User: A tryptophan sits in a helix near the C-terminus of my target, a CBS domain-containing protein. How does this minibinder meet it?

Target: MRVSEGMSSLVLMIGPGHTLRQAARLMAARKVGAAVVHDADSQGYGILTERDILRSIAAEQDPDVEIAGDHLTRDVVFADPAWSLDDAAAAMLRGGFRHLIVTSGGGVAGILSMRDVVRCWSDQHITV

Starting binder: MHLIFLILKKIMKFDPKLKPQPGKLGKILREFIQQLKDEFPDFAKKILGDAFDDPEKRREYERELFKKLGLSEKEIEEQIKEADKQ

Folding the sequences together gives this model.
Amino acid sequence: MRVSEGMSSLVLMIGPGHTLRQAARLMAARKVGAAVVHDADSQGYGILTERDILRSIAAEQDPDVEIAGDHLTRDVVFADPAWSLDDAAAAMLRGGFRHLIVTSGGGVAGILSMRDVVRCWSDQHITV
Amino acid sequence: MHLIFLILKKIMKFDPKLKPQPGKLGKILREFIQQLKDEFPDFAKKILGDAFDDPEKRREYERELFKKLGLSEKEIEEQIKEADKQ
């Protein structure tokens, strides 16, 4: 099974200036747990997750003041749609991260989470 | 055992230093197991069997996995000892 078969192609793209409330509203509307943050100044990508937003709220920060650029993860690993799903899972587990950005043709093609990987394993009725 | 074994084998192939580092591979395995139990309990129960709820059975499962991955008895005990600290 390949990354392209398990990934979400409905990628929420936001800027680093989005507030955490704006990001949360977009995530809820799109039914996604992460957003790709594109920093036009560095031309880099980051990931903002539900967990990042939850952590900010638990720290009693104001979601109308806090911005995605201050809460994102910049240590993003990129994957190819043709990677095996198991290789992507191994990369996430080795690196201690739960999401990969999937790139194709120079752009963002999707996002893959460990939750997506396990869903695919479960749907295939993989057991050991 | 087959799925988790294959994933750990891929992890070790990518970073062969993980094998000799105390607790690192064991920590990765325990975090993966815990994530499966938390988010996919039916799948985790199917994969782990008796190891799902019994810490000693979990350690047996881990030892067997590490043995199949080629760790020595000393390396296995170091992985488990360090992981137990977490």

Advisor: That is the target's W121, contacted by the binder's L3, I7, F32 and F43. The site also has nonpolar A90, L93, M114 and V118, acidic D86 and D87, basic R94, R98 and R115, and a tail ending at V128. All structures and effects on binding here are modeled estimates, untested by experiment.

Below, residues numbered under 50 are the binder's and higher ones are the target's. Each trial edits the template, the best design so far.

User: The first trial is L3I/G26A/E39Y. L3 rests on W121 and I126, G26 has no steady contact, and E39 forms salt bridges with R98 and R115. What happens?

Advisor: It is a predicted gain, and this becomes the template. I3 keeps the same partners, while Y39 hydrogen-bonds to R98 and lies against M114 and R115. E31 now pairs with R98, F32 reaches M114, and L36 meets W121. Tyrosine may help by combining a nonpolar ring with a polar tip, though no edit is isolated.

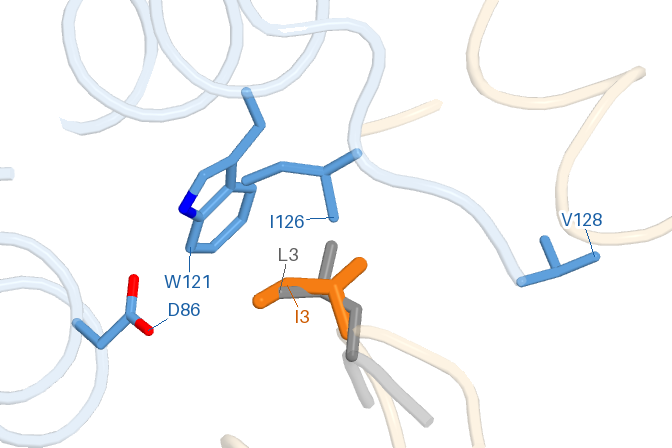
L3I beside target D86, W121, I126 and V128, with the old side chain gray, the new one orange and target residues blue. The close-ups each come from a single predicted structure, whose polar contacts are dashed; the text goes by what most predictions agree on, which may be fewer bonds.

User: What about I7Y/D15E? I7 sits against D86, A90 and W121, and D15 forms a salt bridge with R94.

Advisor: A large predicted loss, with no reliable bound arrangement to inspect. Tyrosine may be too bulky for the space between A90 and W121.

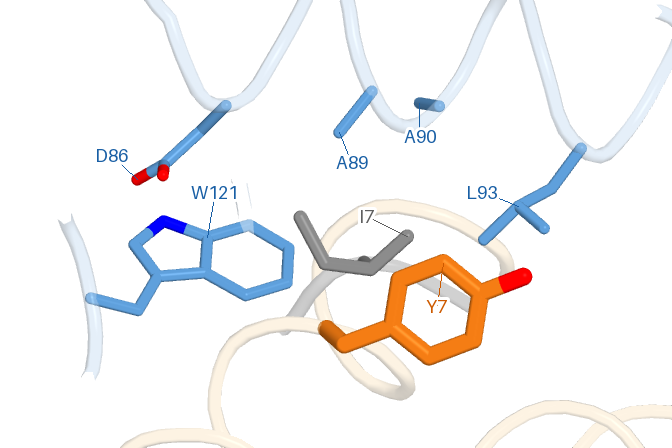
I7Y with target D86, A89, A90, L93 and W121.

User: K10 touches D86 and pairs with D87, E31 pairs with R98, and Y39 contacts R98, M114 and R115. How does K10R/E31N/Y39F fare?

Advisor: It is predicted to bind more weakly. R10 bridges to both aspartates, but N31 has no steady partner and F39 keeps only R115. Removing both polar links to R98 may outweigh the added salt bridge.

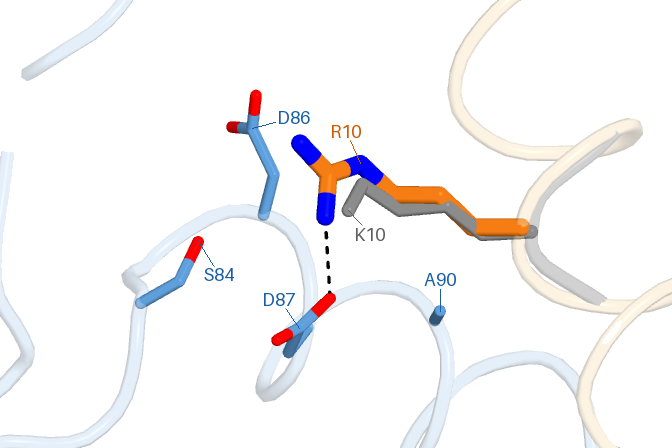
K10R with target S84, D86, D87 and A90.

User: And I7L/F32L/F40Y? I7 lies by A90 and W121, F32 covers L93, M114 and W121, and F40 rests on V118 and R119.

Advisor: The predicted loss is large. L7 trades D86 for L93 and Y40 keeps the same partners, but L32 touches only L93. L36 also leaves W121. Thinner packing around the tryptophan is a plausible cause.

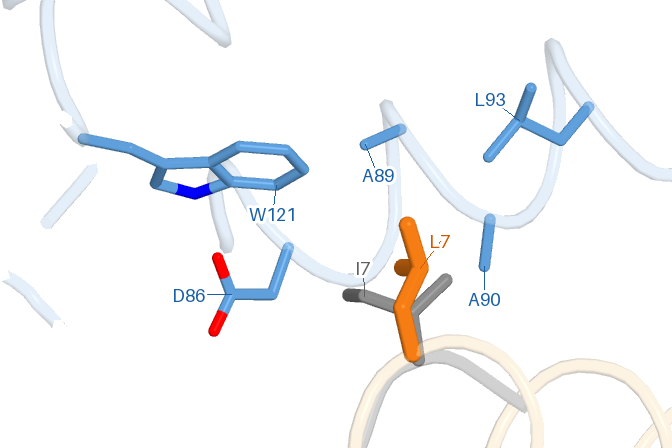
I7L with target D86, A89, A90, L93 and W121.

User: I3F/I7H changes both isoleucines that touch W121. What is the result?

Advisor: Predicted binding falls sharply, and the model finds no trustworthy placement. Two rings on neighboring helical turns may crowd W121.

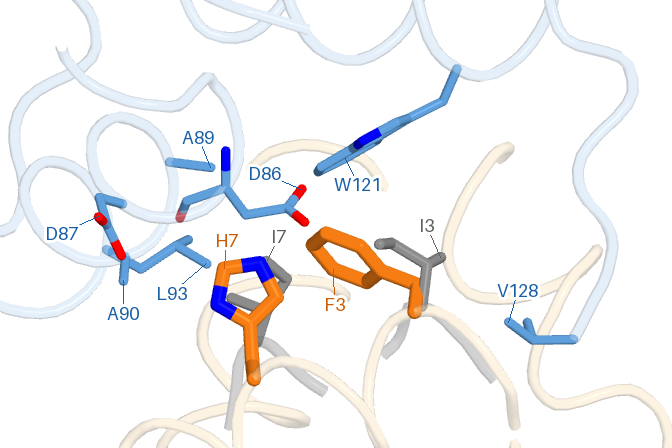
I3F and I7H with target D86, D87, A89, A90, L93, W121 and V128.

User: Consider I3M/I11Y. I3 contacts W121 and I126, and I11 contacts A90, L93 and R94.

Advisor: This design is predicted to bind much more weakly. M3 swaps I126 for V128, Y11 loses A90, and both E31 and Q35 let go of R98. The longer side chains may nudge the first helix out of place.

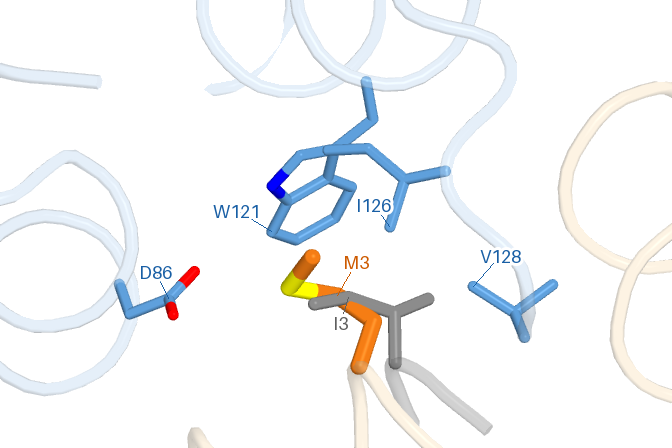
I3M with target D86, W121, I126 and V128.

User: What does F32M/F40M do? The rings being replaced touch L93, M114 and W121 at position 32, and V118 and R119 at position 40.

Advisor: It brings a large predicted loss. M40 keeps its partners and adds S122, whereas M32 retains only L93. A flexible chain probably cannot fill the space that the flat F32 ring occupies.

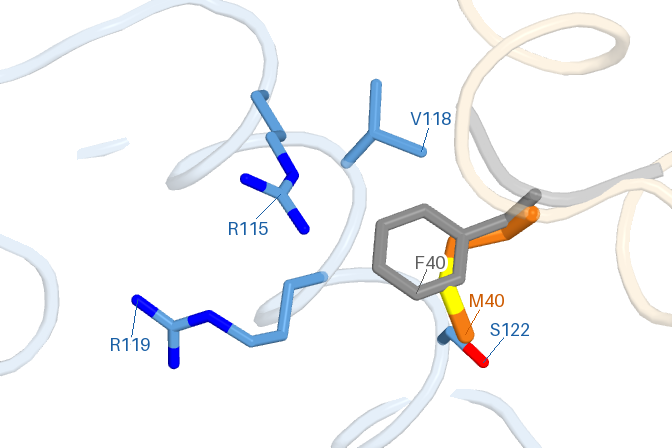
F40M with target R115, V118, R119 and S122.

User: How about I7V/D15E/Y39E? I7 meets D86, A90 and W121, D15 pairs with R94, and Y39 spans R98, M114 and R115.

Advisor: Predicted binding weakens. V7 trades D86 for A89, and E15 keeps the salt bridge. E39 pairs with R98 but leaves M114 and R115, suggesting that charge alone may not replace the tyrosine's packing.

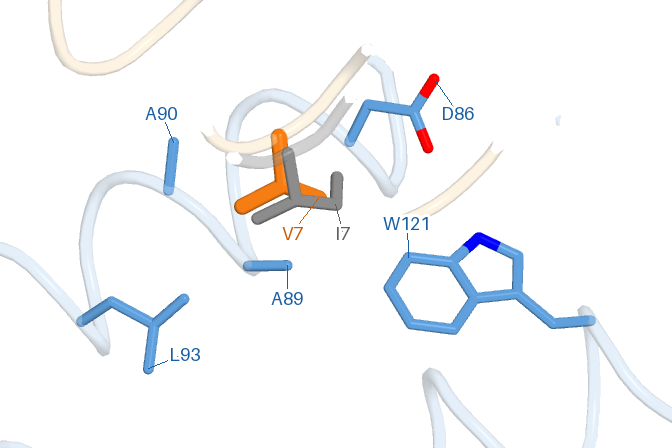
I7V with target D86, A89, A90, L93 and W121.

User: Take I3K/I7L/D15N. Both isoleucines lean on W121, and D15 pairs with R94.

Advisor: The outcome is a large predicted loss. K3 still touches W121 and adds a salt bridge to D86, and L7 packs broadly, but N15 has no steady contact. Losing the R94 pairing or placing a charge against nonpolar residues could be responsible.

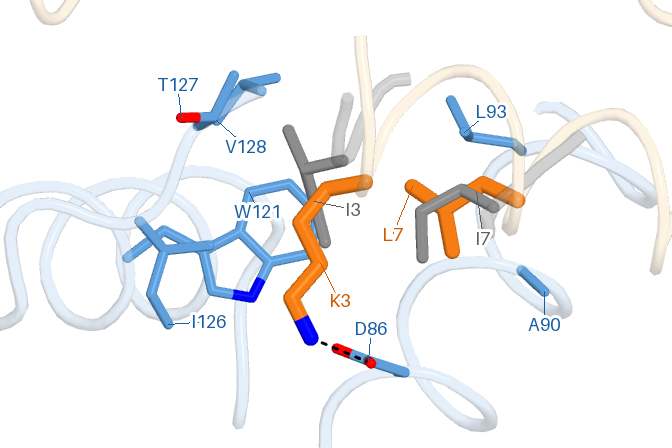
I7L and I3K with target D86, A90, L93, W121, I126, T127 and V128.

User: In I11Y/I47F, the old residues touch A90, L93 and R94 at position 11, and V128 at position 47. How does it compare?

Advisor: Much weaker binding is predicted. Y11 again loses A90, F47 contacts H125 instead of V128, and F32 comes off W121. Both designs with Y11 fare poorly, hinting at limited room there, although each carries another edit.

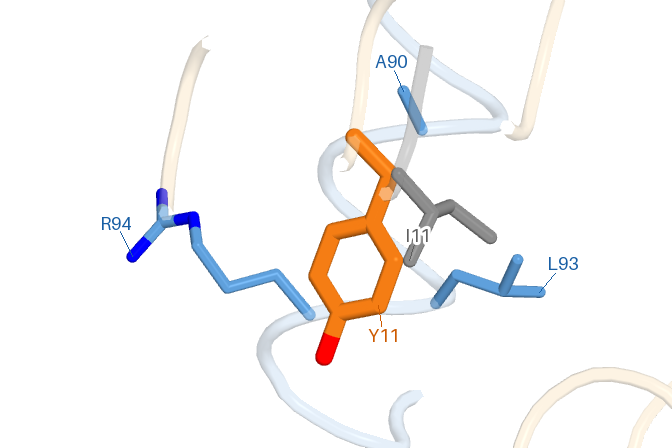
I11Y with target A90, L93 and R94.

User: And M1I/D15E? M1 only grazes V128, while D15 pairs with R94.

Advisor: That is a predicted loss. I1 makes a backbone hydrogen bond to V128, and E15 touches R94 without the salt bridge. Glutamate keeps that bridge in an earlier trial, so its extra length may make the pairing less dependable without ruling it out.

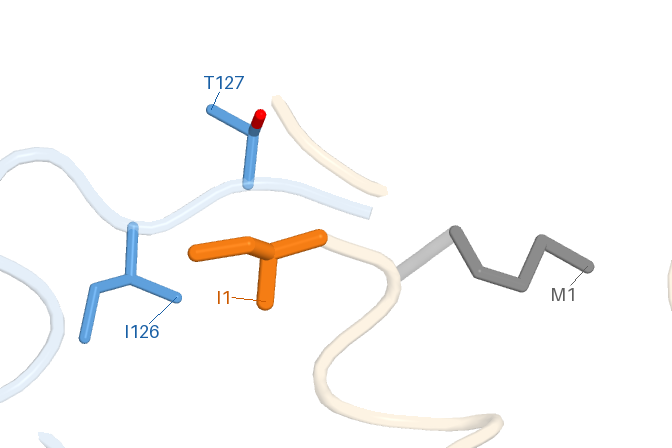
M1I near target I126 and T127, with the old binder laid onto the new pose.

User: What of I11V/F40M? I11 contacts A90, L93 and R94, and F40 contacts V118 and R119.

Advisor: Predicted binding is essentially unchanged, so the template stays. V11 touches only A90, M40 meets V118 and S122, and Y39 reaches V118. Both substitutions seem tolerated, which points to F32M as the likelier problem in F32M/F40M.

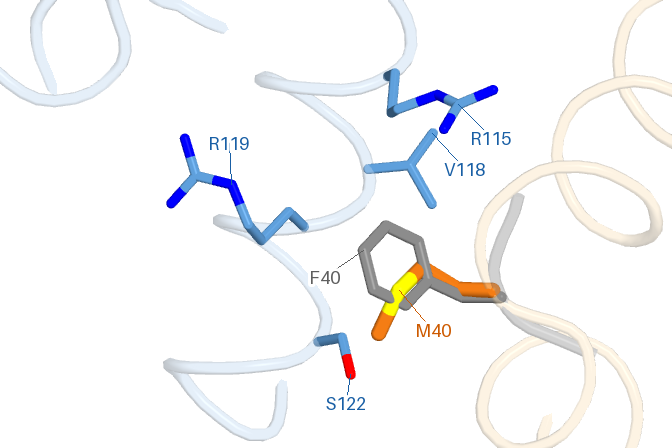
F40M with target R115, V118, R119 and S122.

User: H2 rests on V128, I7 on D86, A90 and W121, and E31 pairs with R98. What follows from H2S/I7F/E31D?

Advisor: A steep predicted loss, with no credible bound structure. That also happens with tyrosine and histidine at position 7, so a ring there is the common suspect.

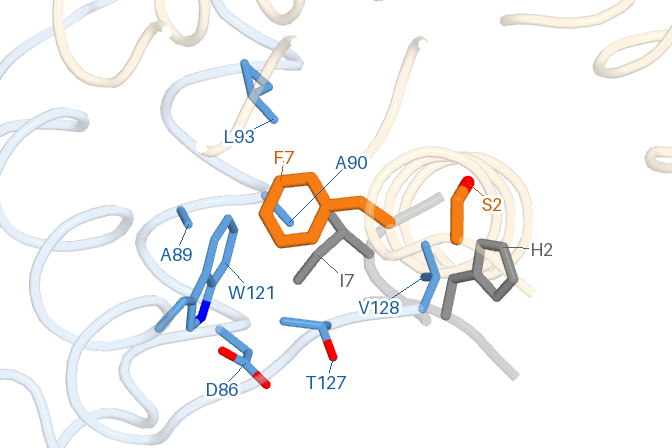
I7F and H2S with target D86, A89, A90, L93, W121, T127 and V128.

User: Does E31Q/I47L matter? E31 has its salt bridge to R98, and I47 touches V128.

Advisor: It makes little predicted difference, and is not carried forward. Q31 has no steady contact, while L47 touches T127 and V128. The E31 salt bridge looks dispensable, which shifts suspicion in K10R/E31N/Y39F toward the other two edits.

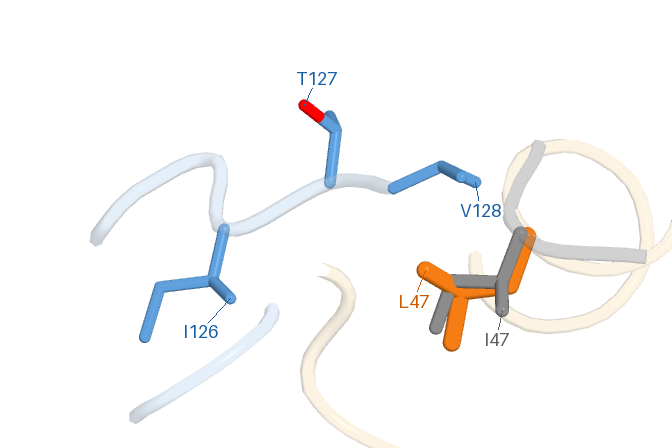
I47L with target I126, T127 and V128.

User: How does Q35L/F40N turn out? Q35 lies against R98, and F40 against V118 and R119.

Advisor: It is predicted to bind more tightly and becomes the template. L35 packs against M114, N40 hydrogen-bonds to S122, and Y39 extends to V118, though F32 loses M114. Leucine suits a nonpolar methionine and an amide suits a serine hydroxyl, so either edit or both could contribute.

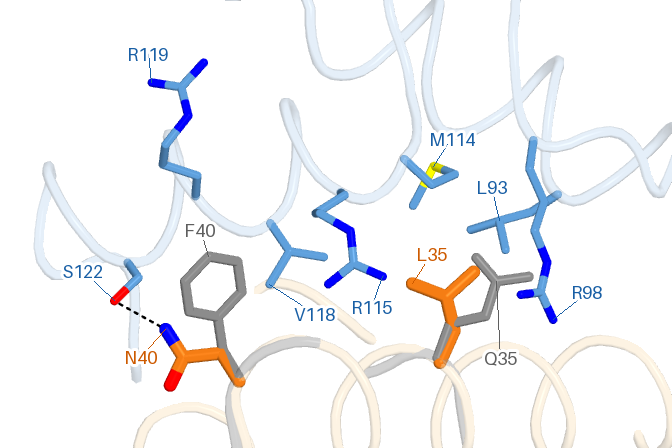
Q35L and F40N with target L93, R98, M114, R115, V118, R119 and S122.

User: On that template, D15 pairs with R94 and F32 touches L93 and W121. What about D15T/F32V?

Advisor: The predicted loss is large. T15 hydrogen-bonds to R94 in place of the salt bridge, and V32 contacts only L93. L36 also leaves W121, and Y39 loses its bond to R98. Valine is probably too short to reach the tryptophan.

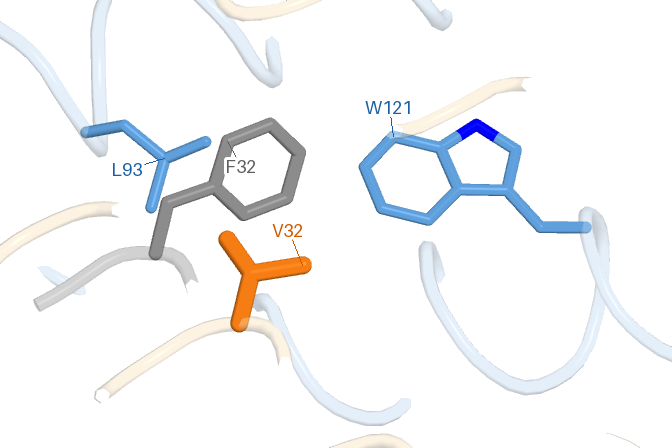
F32V with target L93 and W121.

User: And F32M/I47F, where F32 sits on L93 and W121 and I47 only brushes V128?

Advisor: It is predicted to bind far more weakly. F47 reaches T127, but M32 keeps only L93, L36 slips off W121, and Y39 loses R98 and M114. Every replacement tried for F32 gives up W121, suggesting that this ring helps seat the whole second helix.

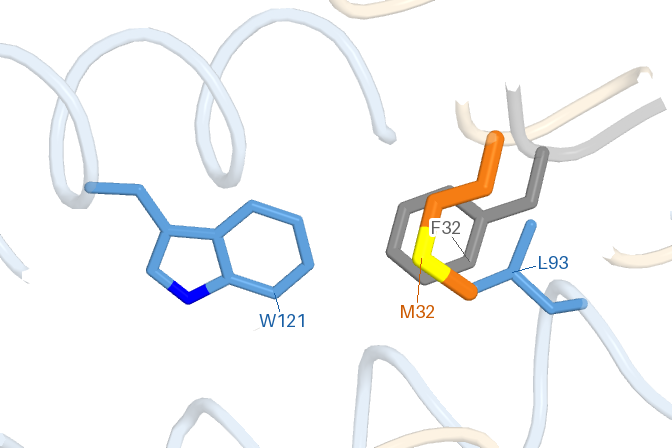
F32M with target L93 and W121.

User: Which design is best overall?

Advisor: The one carrying L3I/G26A/Q35L/E39Y/F40N. It has a large predicted gain over the start and a confidently modeled interface.

Final binder: MHIIFLILKKIMKFDPKLKPQPGKLAKILREFIQLLKDYNPDFAKKILGDAFDDPEKRREYERELFKKLGLSEKEIEEQIKEADKQ

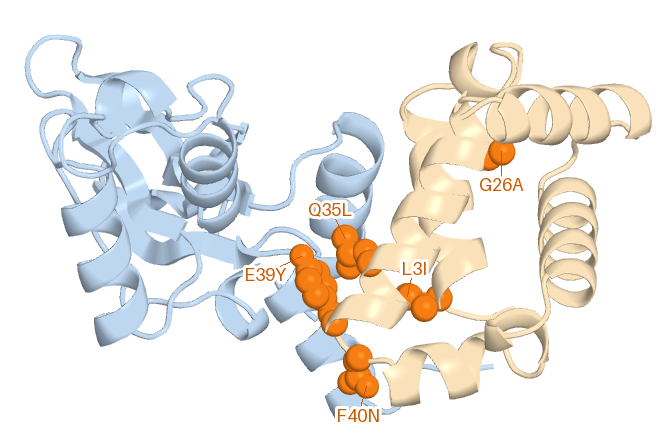
The final complex, with the target pale blue, the binder pale orange and side chains that differ from the start as orange spheres.

User: So what does this target want from a binder?

Advisor: The predictions favor a close nonpolar fit around W121: isoleucines at binder positions 3 and 7, phenylalanine at 32, and support from L36 and F43. Position 11 suits isoleucine or valine against A90. The best design also has leucine at 35 against M114, and tyrosine at 39, packing on M114, R115 and V118 while hydrogen-bonding to R98.

Around that core, they favor K10 pairing with D87, D15 pairing with R94, and N40 bonding to S122. Positions 31, 40 and 47 tolerate some variation.

Because the edits come in groups, each preference is an inference. The predictions argue against rings at position 7, tyrosine at 11, bulkier or charged residues at 3, and giving up the aromatic ring of F32.